The problem at this site was one of mixed chemistry. A binder had to cover greasy helical surface while also satisfying polar and charged groups close by, so a side chain that suited one patch could fail a few residues away. The target was a DUF4365 domain-containing protein from bacteria, and the binder was a 77-residue minibinder. Both the structures and the outcomes in these notes were computed, not measured in any binding experiment.

Target sequence: MRHQYSVTQTFQVAHHATRELCAWLWTRPETIDVHSVEDDPAYQKLDVDLLWSTEKASYQVEIKADRLGHRTGNLFFETISNKEKQTPGCFLYTSAHLFFYYFTESRKLYILPMPATRTWFLSRLDQFPERETTTPIPGGYYTTVGRLVSLALLCQEVKGLHIVTIPKGLVF
Starting binder sequence: MEEIVEEIYKKSVEIIKRNVSDPNFTWDQAVAQIRKELSKYKGNKEDLIEAMQEKAKKIKNTLEKYALLIAIGYAEQ

This is the structural model for those sequences.
Amino acid sequence: MRHQYSVTQTFQVAHHATRELCAWLWTRPETIDVHSVEDDPAYQKLDVDLLWSTEKASYQVEIKADRLGHRTGNLFFETISNKEKQTPGCFLYTSAHLFFYYFTESRKLYILPMPATRTWFLSRLDQFPERETTTPIPGGYYTTVGRLVSLALLCQEVKGLHIVTIPKGLVF
Amino acid sequence: MEEIVEEIYKKSVEIIKRNVSDPNFTWDQAVAQIRKELSKYKGNKEDLIEAMQEKAKKIKNTLEKYALLIAIGYAEQ
Repeated sequence: MRHQYSVTQTFQVAHHATRELCAWLWTRPETIDVHSVEDDPAYQKLDVDLLWSTEKASYQVEIKADRLGHRTGNLFFETISNKEKQTPGCFLYTSAHLFFYYFTESRKLYILPMPATRTWFLSRLDQFPERETTTPIPGGYYTTVGRLVSLALLCQEVKGLHIVTIPKGLVF
Repeated sequence: MEEIVEEIYKKSVEIIKRNVSDPNFTWDQAVAQIRKELSKYKGNKEDLIEAMQEKAKKIKNTLEKYALLIAIGYAEQ
């Protein structure tokens, strides 16, 4: 029998990832402040999960936690969050300056500059096959649409991205 | 155009321009489409959102669809 993740399990994974990445950012020498805004309605409207302040700049950050992409070599960039209603996907809509794509199993964090990564994505759209995923809800489900993006191609072509291995054992 | 609709338009166009630096005919049409749909506002934001969502379902051009989805996102906020 194939397992499906509930909405609650999905939120728990995302929340854990946000707390872990906040803890990691606090270890950076350039950090002045980090705090999660994932539960703040004003930032939810902008698809921003966390605020990171450094001496040189302040960043709005969106976080995507991915448990499965490590094995496939792909990122999944969400373009339509609810296909049935037609609402924008987080990768398309976010106002964040940085998109933290975090592969939780391998602990690899890809720090993607925005809007440059989105601009690159849209300029090569035909190269990225579209895929759908479903999330069960009471009385039905909703469909999320995204595109599979080769991790190798992203790393080769997107300037200014950074790759970090998140250490185990961070206290948060 | 009412303040609400003008704000949605300005934010949507800014995001589109910021994210696509190599516009083509499709992008010009996408911006014009956003203004056209927003001009249909009659004082009820929920009705406007529903109309834009129904339009987005019918759009075949992917970039035009994505542009309208961005406008829908701002209208919902």

On the target, Leu92, Phe121, Leu122 and Leu125 offered nonpolar surface. Around them lay the strand residues Gln86, Thr87 and Pro88, and the basic residues Lys45, Lys85, Arg118 and Arg147. The binder met this site mostly through helix 4, with help from helices 1 and 3. Each candidate was compared with the parent sequence, the best design so far, and replaced it only if predicted to be better. Try guessing each outcome from the heading before reading on.

## Candidate 1: E50K/I70V

For the binder in complex with the target, the E50K/I70V variant was predicted to be a strongly affinity-reducing change. Binder residue 50, on helix 3, had no steady target contact before or after. On helix 4, Ile70 had packed against target Leu92, whereas Val70 made only light contact with Leu92 and Tyr93. Binder Leu63 also lost target Leu122. The smaller valine probably filled the greasy patch less well, though the two mutations were not separated. The parent sequence stayed as it was.

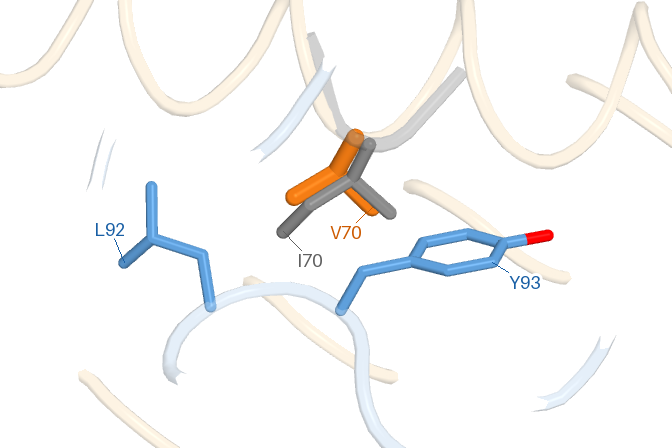
Close-up of I70V, with the old side chain in gray, the new one in orange, and target residues Leu92 and Tyr93 in blue. Here and below, any dashes link polar atoms that lie close in one sampled model; only those that persist from model to model count as bonds in the text.

## Candidate 2: L69H

With L69H made, the binder was predicted to bind the target much better. Leu69, on helix 4, had packed against target Ile80, Gln86, Thr87 and Pro88. His69 kept all four contacts and added a hydrogen bond to Gln86. Elsewhere, binder Trp27 gained packing on target Pro115 and Arg118, and binder Thr62 gained a hydrogen bond to Arg147. A likely reason is that histidine could both pack and hydrogen-bond beside a polar glutamine. L69H was carried forward into the parent sequence.

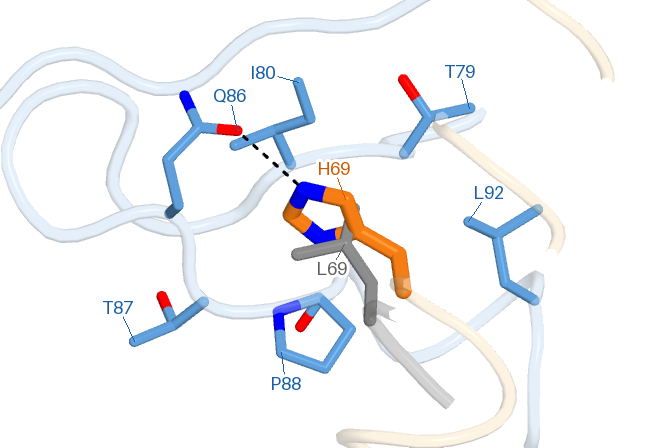
Close-up of L69H, with target residues Thr79, Ile80, Gln86, Thr87, Pro88 and Leu92.

## Candidate 3: Q77D

Within the binder, the Q77D change was predicted to decrease its affinity for the target. Gln77, in the loop after helix 4, had packed on target Lys45 and hydrogen-bonded to it through both its backbone and its side chain. Asp77 only grazed Lys45 and Leu46. Opposite charge alone did not rescue the contact, perhaps because aspartate is shorter. The parent sequence kept Gln77.

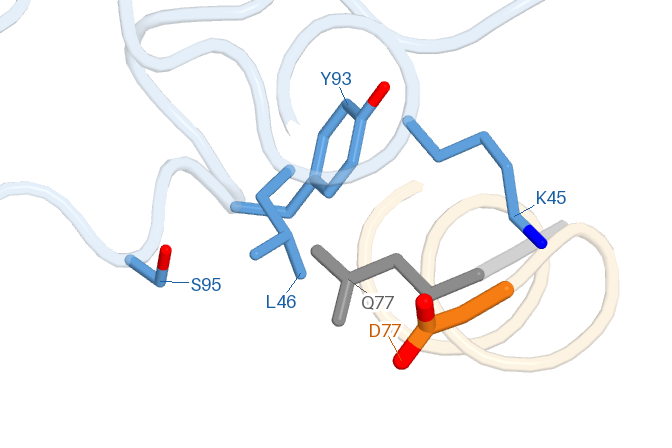
Close-up of Q77D, with target residues Lys45, Leu46, Tyr93 and Ser95.

## Candidate 4: K57D

For the binder in complex with the target, the K57D variant was predicted to be a roughly affinity-neutral change. On helix 3, both Lys57 and Asp57 packed against target Gln86. Binder Ala56 lost its contact with Gln86, and binder Tyr66 lost Phe121. Even a reversal of charge was tolerated, plausibly because the neighboring glutamine is uncharged. The mutation was not carried forward.

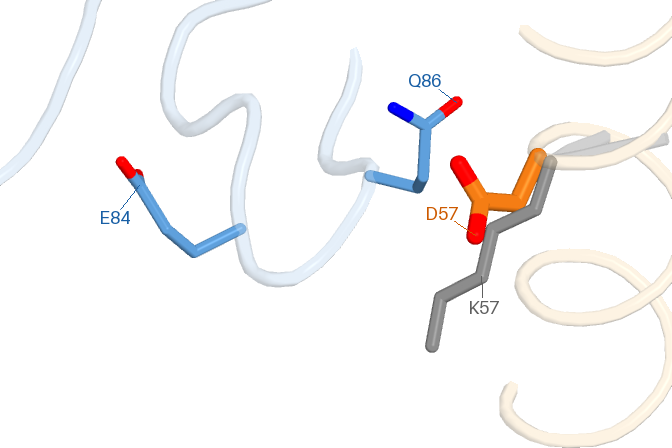
Close-up of K57D, with target residues Glu84 and Gln86.

## Candidate 5: A56M/I72K

With A56M/I72K made, the binder was predicted to bind the target much worse. In the parent sequence, Ala56 on helix 3 packed on target Gln86, and Ile72 on helix 4 packed on target Pro88. The variant's placement was too uncertain to read new contacts from. Placing a charged lysine against nonpolar proline may have contributed, but this pair could not show which mutation mattered. The parent sequence was retained.

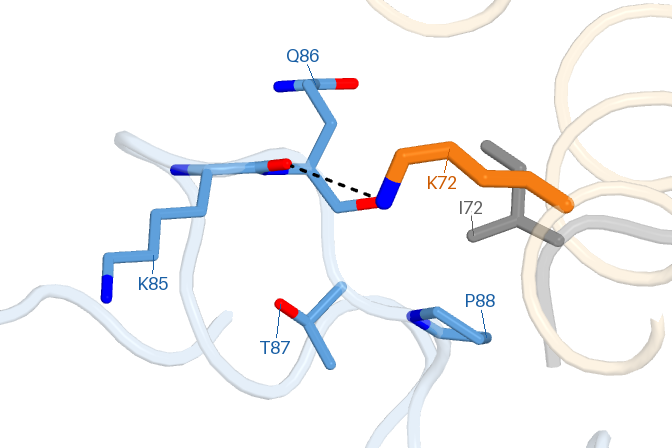
Close-up of I72K from the A56M/I72K candidate, with target residues Lys85, Gln86, Thr87 and Pro88.

## Candidate 6: K57R

Within the binder, the K57R change was predicted to leave its affinity for the target about the same. Arg57 kept the packing on target Gln86 and added a side-chain hydrogen bond to the backbone of Glu84. Binder Lys65 gained contact with Ile80, while Ala56 lost Gln86 and Tyr66 lost Phe121. The gains and losses may have offset each other. Lys57 remained in the parent sequence.

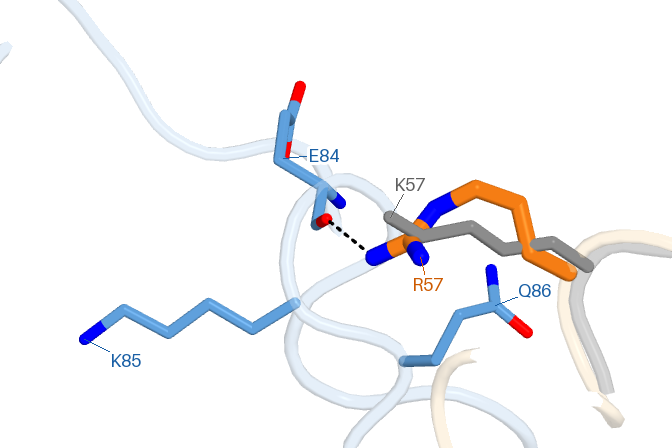
Close-up of K57R, with target residues Glu84, Lys85 and Gln86.

## Candidate 7: Q53E/A56L

For the binder in complex with the target, the Q53E/A56L variant was predicted to be a strongly affinity-reducing change. Gln53 and Ala56, both on helix 3, had packed on target Gln86; Glu53 and Leu56 held no steady contact. The whole binder shifted, and hydrogen bonds from binder Thr62 to Arg147 and from Lys65 to Gln86 disappeared. Leucine's extra bulk may have been hard to fit where alanine had sat, but the pair left the cause open. Neither mutation was kept.

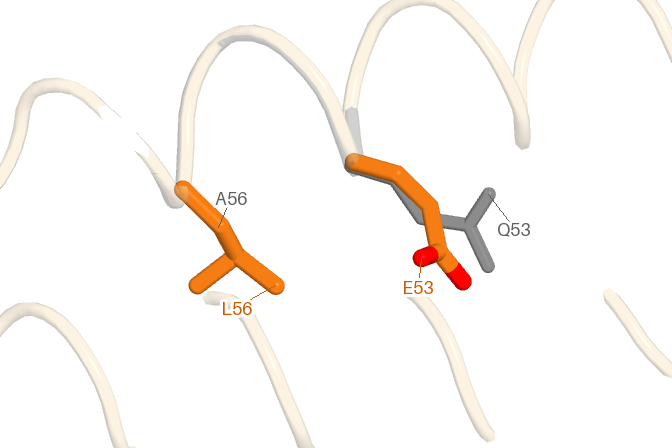
Close-up of Q53E/A56L, with the old binder laid onto the new pose; no target residue is close enough to be drawn.

## Candidate 8: Y66N/I72K

With Y66N/I72K made, the binder was predicted to bind the target much worse. Tyr66, on helix 4, had packed on target Thr79, Leu92, Phe121 and Leu125 and hydrogen-bonded to Thr79 and Arg147. Ile72 had packed on Pro88. The variant's modelled position was not reliable enough to compare contacts. Asparagine lacks the aromatic ring that covered this greasy surface, a plausible cost, although I72K was present too. The parent sequence was unchanged.

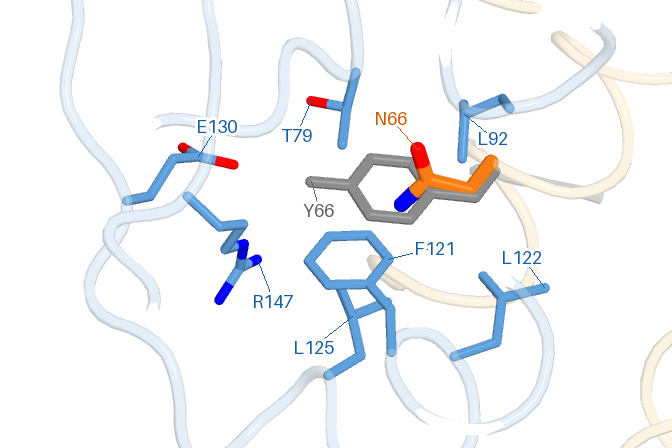
Close-up of Y66N, with target residues Thr79, Leu92, Phe121, Leu122, Leu125, Glu130 and Arg147.

## Candidate 9: Y74R/Q77M

Within the binder, the Y74R/Q77M change was predicted to decrease its affinity for the target greatly. On helix 4, Arg74 kept the hydrogen bond to the backbone of target Tyr93 and gained one to Ser95, but lost the packing on Tyr93. Met77 swapped all the Lys45 contacts for packing on Leu46. Arg74 also sat near target Arg118, so repulsion between like charges may have contributed; the two mutations were not separated. The parent sequence stood.

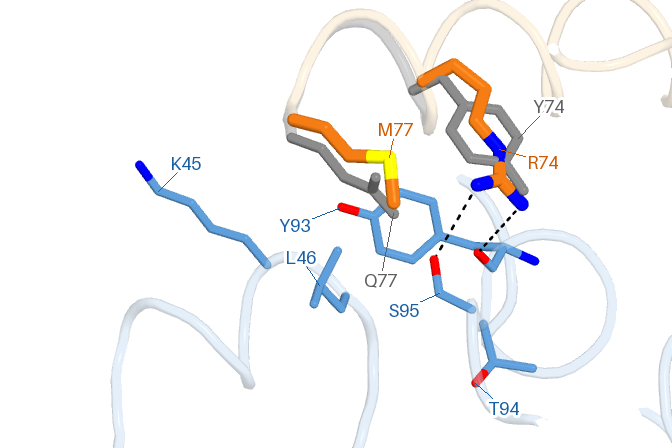
Close-up of Y74R/Q77M, with target residues Lys45, Leu46, Tyr93, Thr94 and Ser95.

## Candidate 10: I72K

For the binder in complex with the target, the I72K variant was predicted to be a strongly affinity-reducing change, this time on its own. Lys72 gave up Ile72's packing on target Pro88 and gained a hydrogen bond to the backbone of Gln86. Binder Gln53 gained Lys85, and His69 lost Thr87. The new hydrogen bond apparently did not repay the cost of putting a charge where a nonpolar side chain had packed. Ile72 was retained.

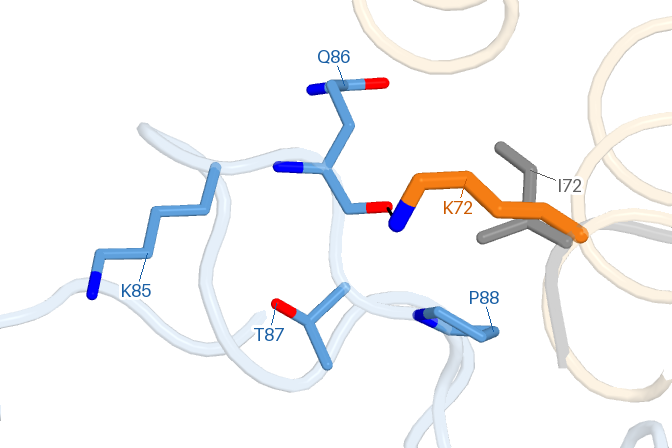
Close-up of I72K, with target residues Lys85, Gln86, Thr87 and Pro88.

## Candidate 11: L63N/I72R

With L63N/I72R made, the binder was predicted to bind the target much worse. On helix 4, Leu63 had packed on target Leu122 and Leu125, which Asn63 only brushed. Arg72 still packed on Pro88, reached Thr87, and hydrogen-bonded to the backbones of Lys85 and Gln86. Polar asparagine was probably a poor match for two leucines, but the pair did not isolate its effect. Neither mutation entered the parent sequence.

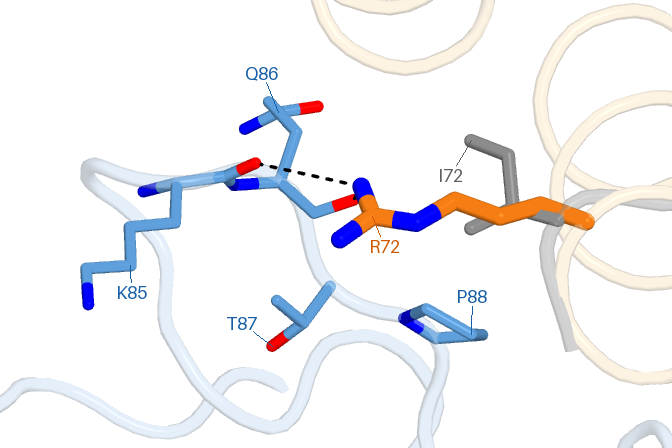
Close-up of I72R, with target residues Lys85, Gln86, Thr87 and Pro88.

## Candidate 12: I72L

Within the binder, the I72L change was predicted not to alter its affinity for the target appreciably. Leu72 packed on target Pro88 just as Ile72 had. The two side chains are similar in size and both nonpolar, which probably explains the result. The parent sequence kept isoleucine.

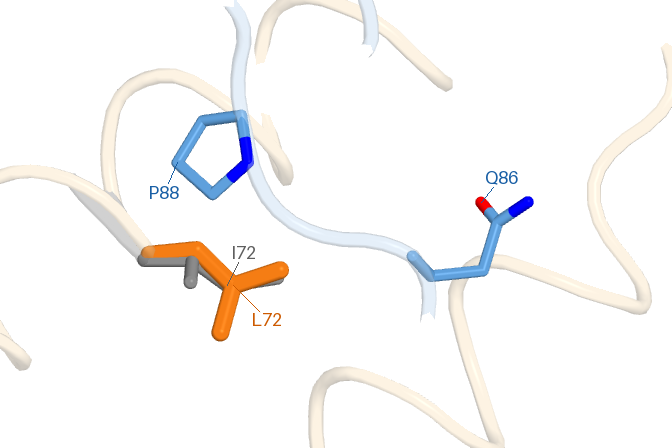
Close-up of I72L, with target residues Gln86 and Pro88.

## Candidate 13: I16V/A56E

For the binder in complex with the target, the I16V/A56E variant was predicted to be a strongly affinity-reducing change. Ile16, on helix 1, had only grazed target Leu122, while Ala56 had packed on Gln86. No dependable placement emerged for the variant, so the contacts did not explain the loss. Glutamate's added size and charge at position 56 are possible causes, but not isolated ones. The parent sequence was retained.

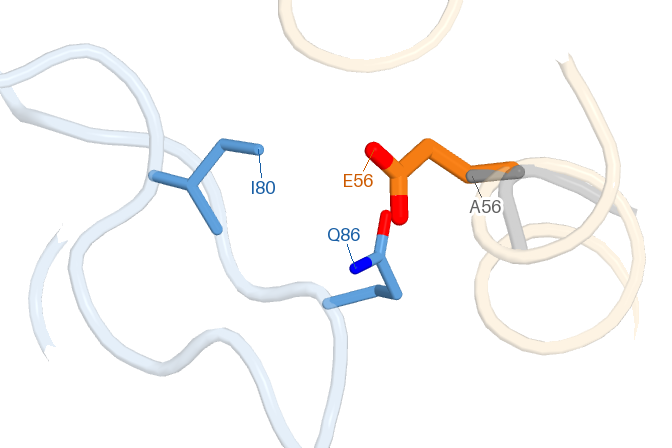
Close-up of A56E, with the variant laid onto the earlier design's pose and target residues Ile80 and Gln86.

## Candidate 14: V20P/K57I

With V20P/K57I made, the binder was predicted to bind the target worse. Val20, on helix 1, had packed on target Leu122 and Ser123; Pro20 kept only Ser123. Ile57 still packed on Gln86. Binder Leu63 lost Leu122, and hydrogen bonds from Thr62 to Arg147 and Lys65 to Gln86 were lost, despite new Tyr66 contacts with Ile80 and Glu130. Proline fits poorly within helices, which may have disturbed helix 1. Neither mutation was carried forward.

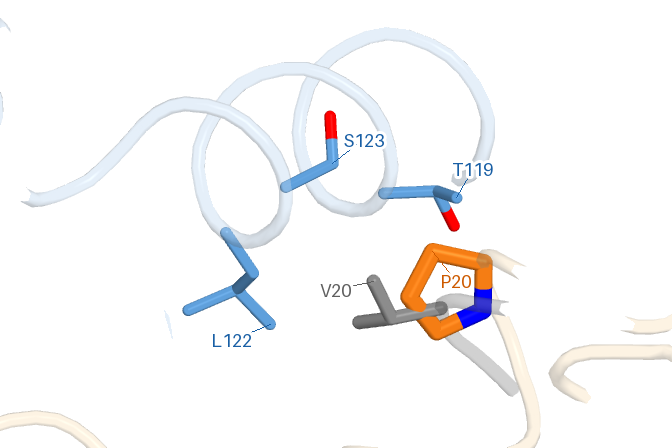
Close-up of V20P, with target residues Thr119, Leu122 and Ser123.

## Candidate 15: W27D/G73Y

Within the binder, the W27D/G73Y change was predicted to decrease its affinity for the target greatly. Trp27, on helix 2, had packed on target Pro115 and Arg118, while Gly73 on helix 4 lightly touched Pro88 and Tyr93. The variant could not be placed with confidence. Loss of the broad tryptophan ring and crowding by Tyr73 are both plausible causes, and the pair did not choose between them. The parent sequence stayed in place.

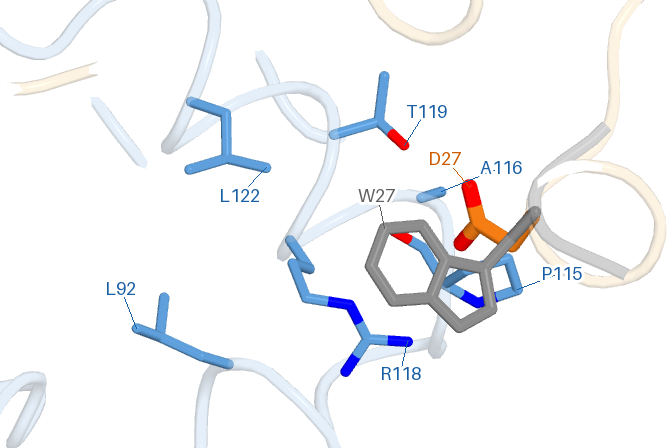
Close-up of W27D, with the variant laid onto the earlier design's pose and target residues Leu92, Pro115, Ala116, Arg118, Thr119 and Leu122.

## Candidate 16: N19L/G73A

For the binder in complex with the target, the N19L/G73A variant was predicted to be an affinity-enhancing change. On helix 1, Leu19 gave up Asn19's hydrogen bond to target Thr119 and only lightly touched Thr119 and Leu122. On helix 4, Ala73 packed on Pro88 and Tyr93, which Gly73 had merely grazed, while binder Tyr74 lost its packing on Tyr93. Alanine's small nonpolar side chain may have helped, but credit could not be divided. Both mutations joined L69H in the parent sequence.

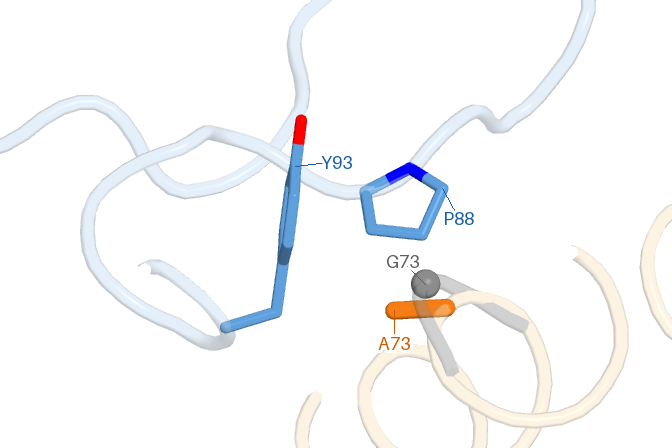
Close-up of G73A, with target residues Pro88 and Tyr93.

## Candidate 17: L19F/A56L

With L19F/A56L made, the binder was predicted to bind the target much worse. Leu19 had made light contact with target Thr119 and Leu122, and Ala56 had packed on Gln86. The variant had no trustworthy placement, so its contacts offered no explanation. Added bulk at either position may have been hard to accommodate. The parent sequence was left unchanged.

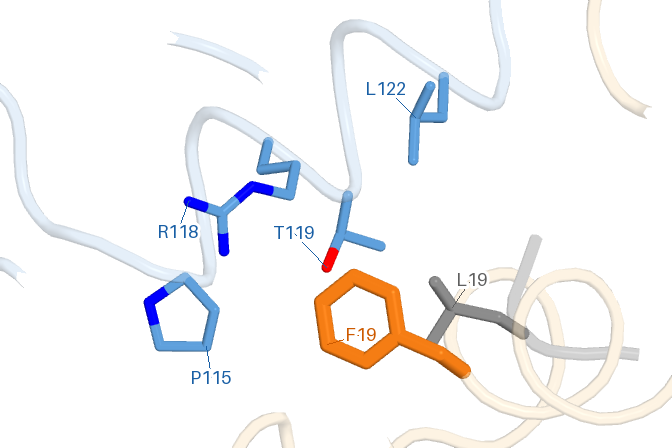
Close-up of L19F, with target residues Pro115, Arg118, Thr119 and Leu122.

## What this target wanted from a binder

The overall best design carried L69H, N19L and G73A, and was predicted to bind far better than the starting design.

Final binder sequence: MEEIVEEIYKKSVEIIKRLVSDPNFTWDQAVAQIRKELSKYKGNKEDLIEAMQEKAKKIKNTLEKYALHIAIAYAEQ

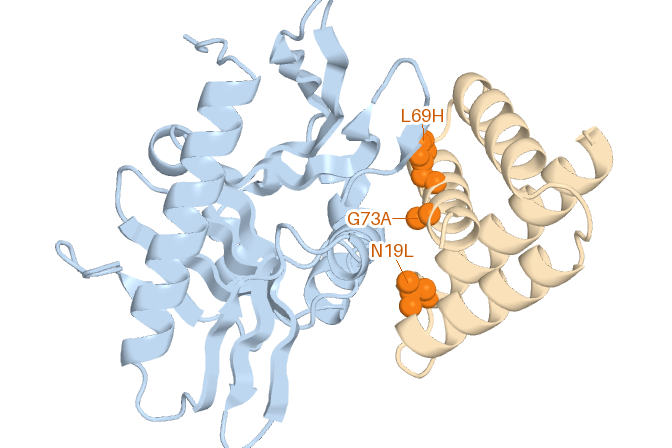
The whole final complex, with the target in pale blue, the binder in pale orange, and the side chains that differ from the start as orange spheres.

The predictions favored a helix 4 that matched each patch in turn. Position 69 favored histidine, which packed and hydrogen-bonded at target Gln86. Position 72 needed a nonpolar side chain against Pro88: leucine matched isoleucine, lysine alone was costly, and arginine appeared only in a poor pair. At positions 63, 66 and 70, the predictions favored keeping leucine, tyrosine and isoleucine over the leucine patch, though their replacements were tested only in pairs.

Position 77 favored glutamine beside Lys45 over aspartate. Position 73 seemed to suit small alanine better than bulky tyrosine, and Trp27 seemed worth keeping over Pro115 and Arg118; both lessons came from pairs. Small Ala56 was the safer choice, since methionine, leucine and glutamate all appeared in much poorer candidates, but never alone. Position 57 was forgiving, with aspartate and arginine both near neutral.

The changes to avoid were charge against Pro88 and, more tentatively, proline within helix 1, polar replacements over the leucines, and extra bulk at positions 19, 56 and 73.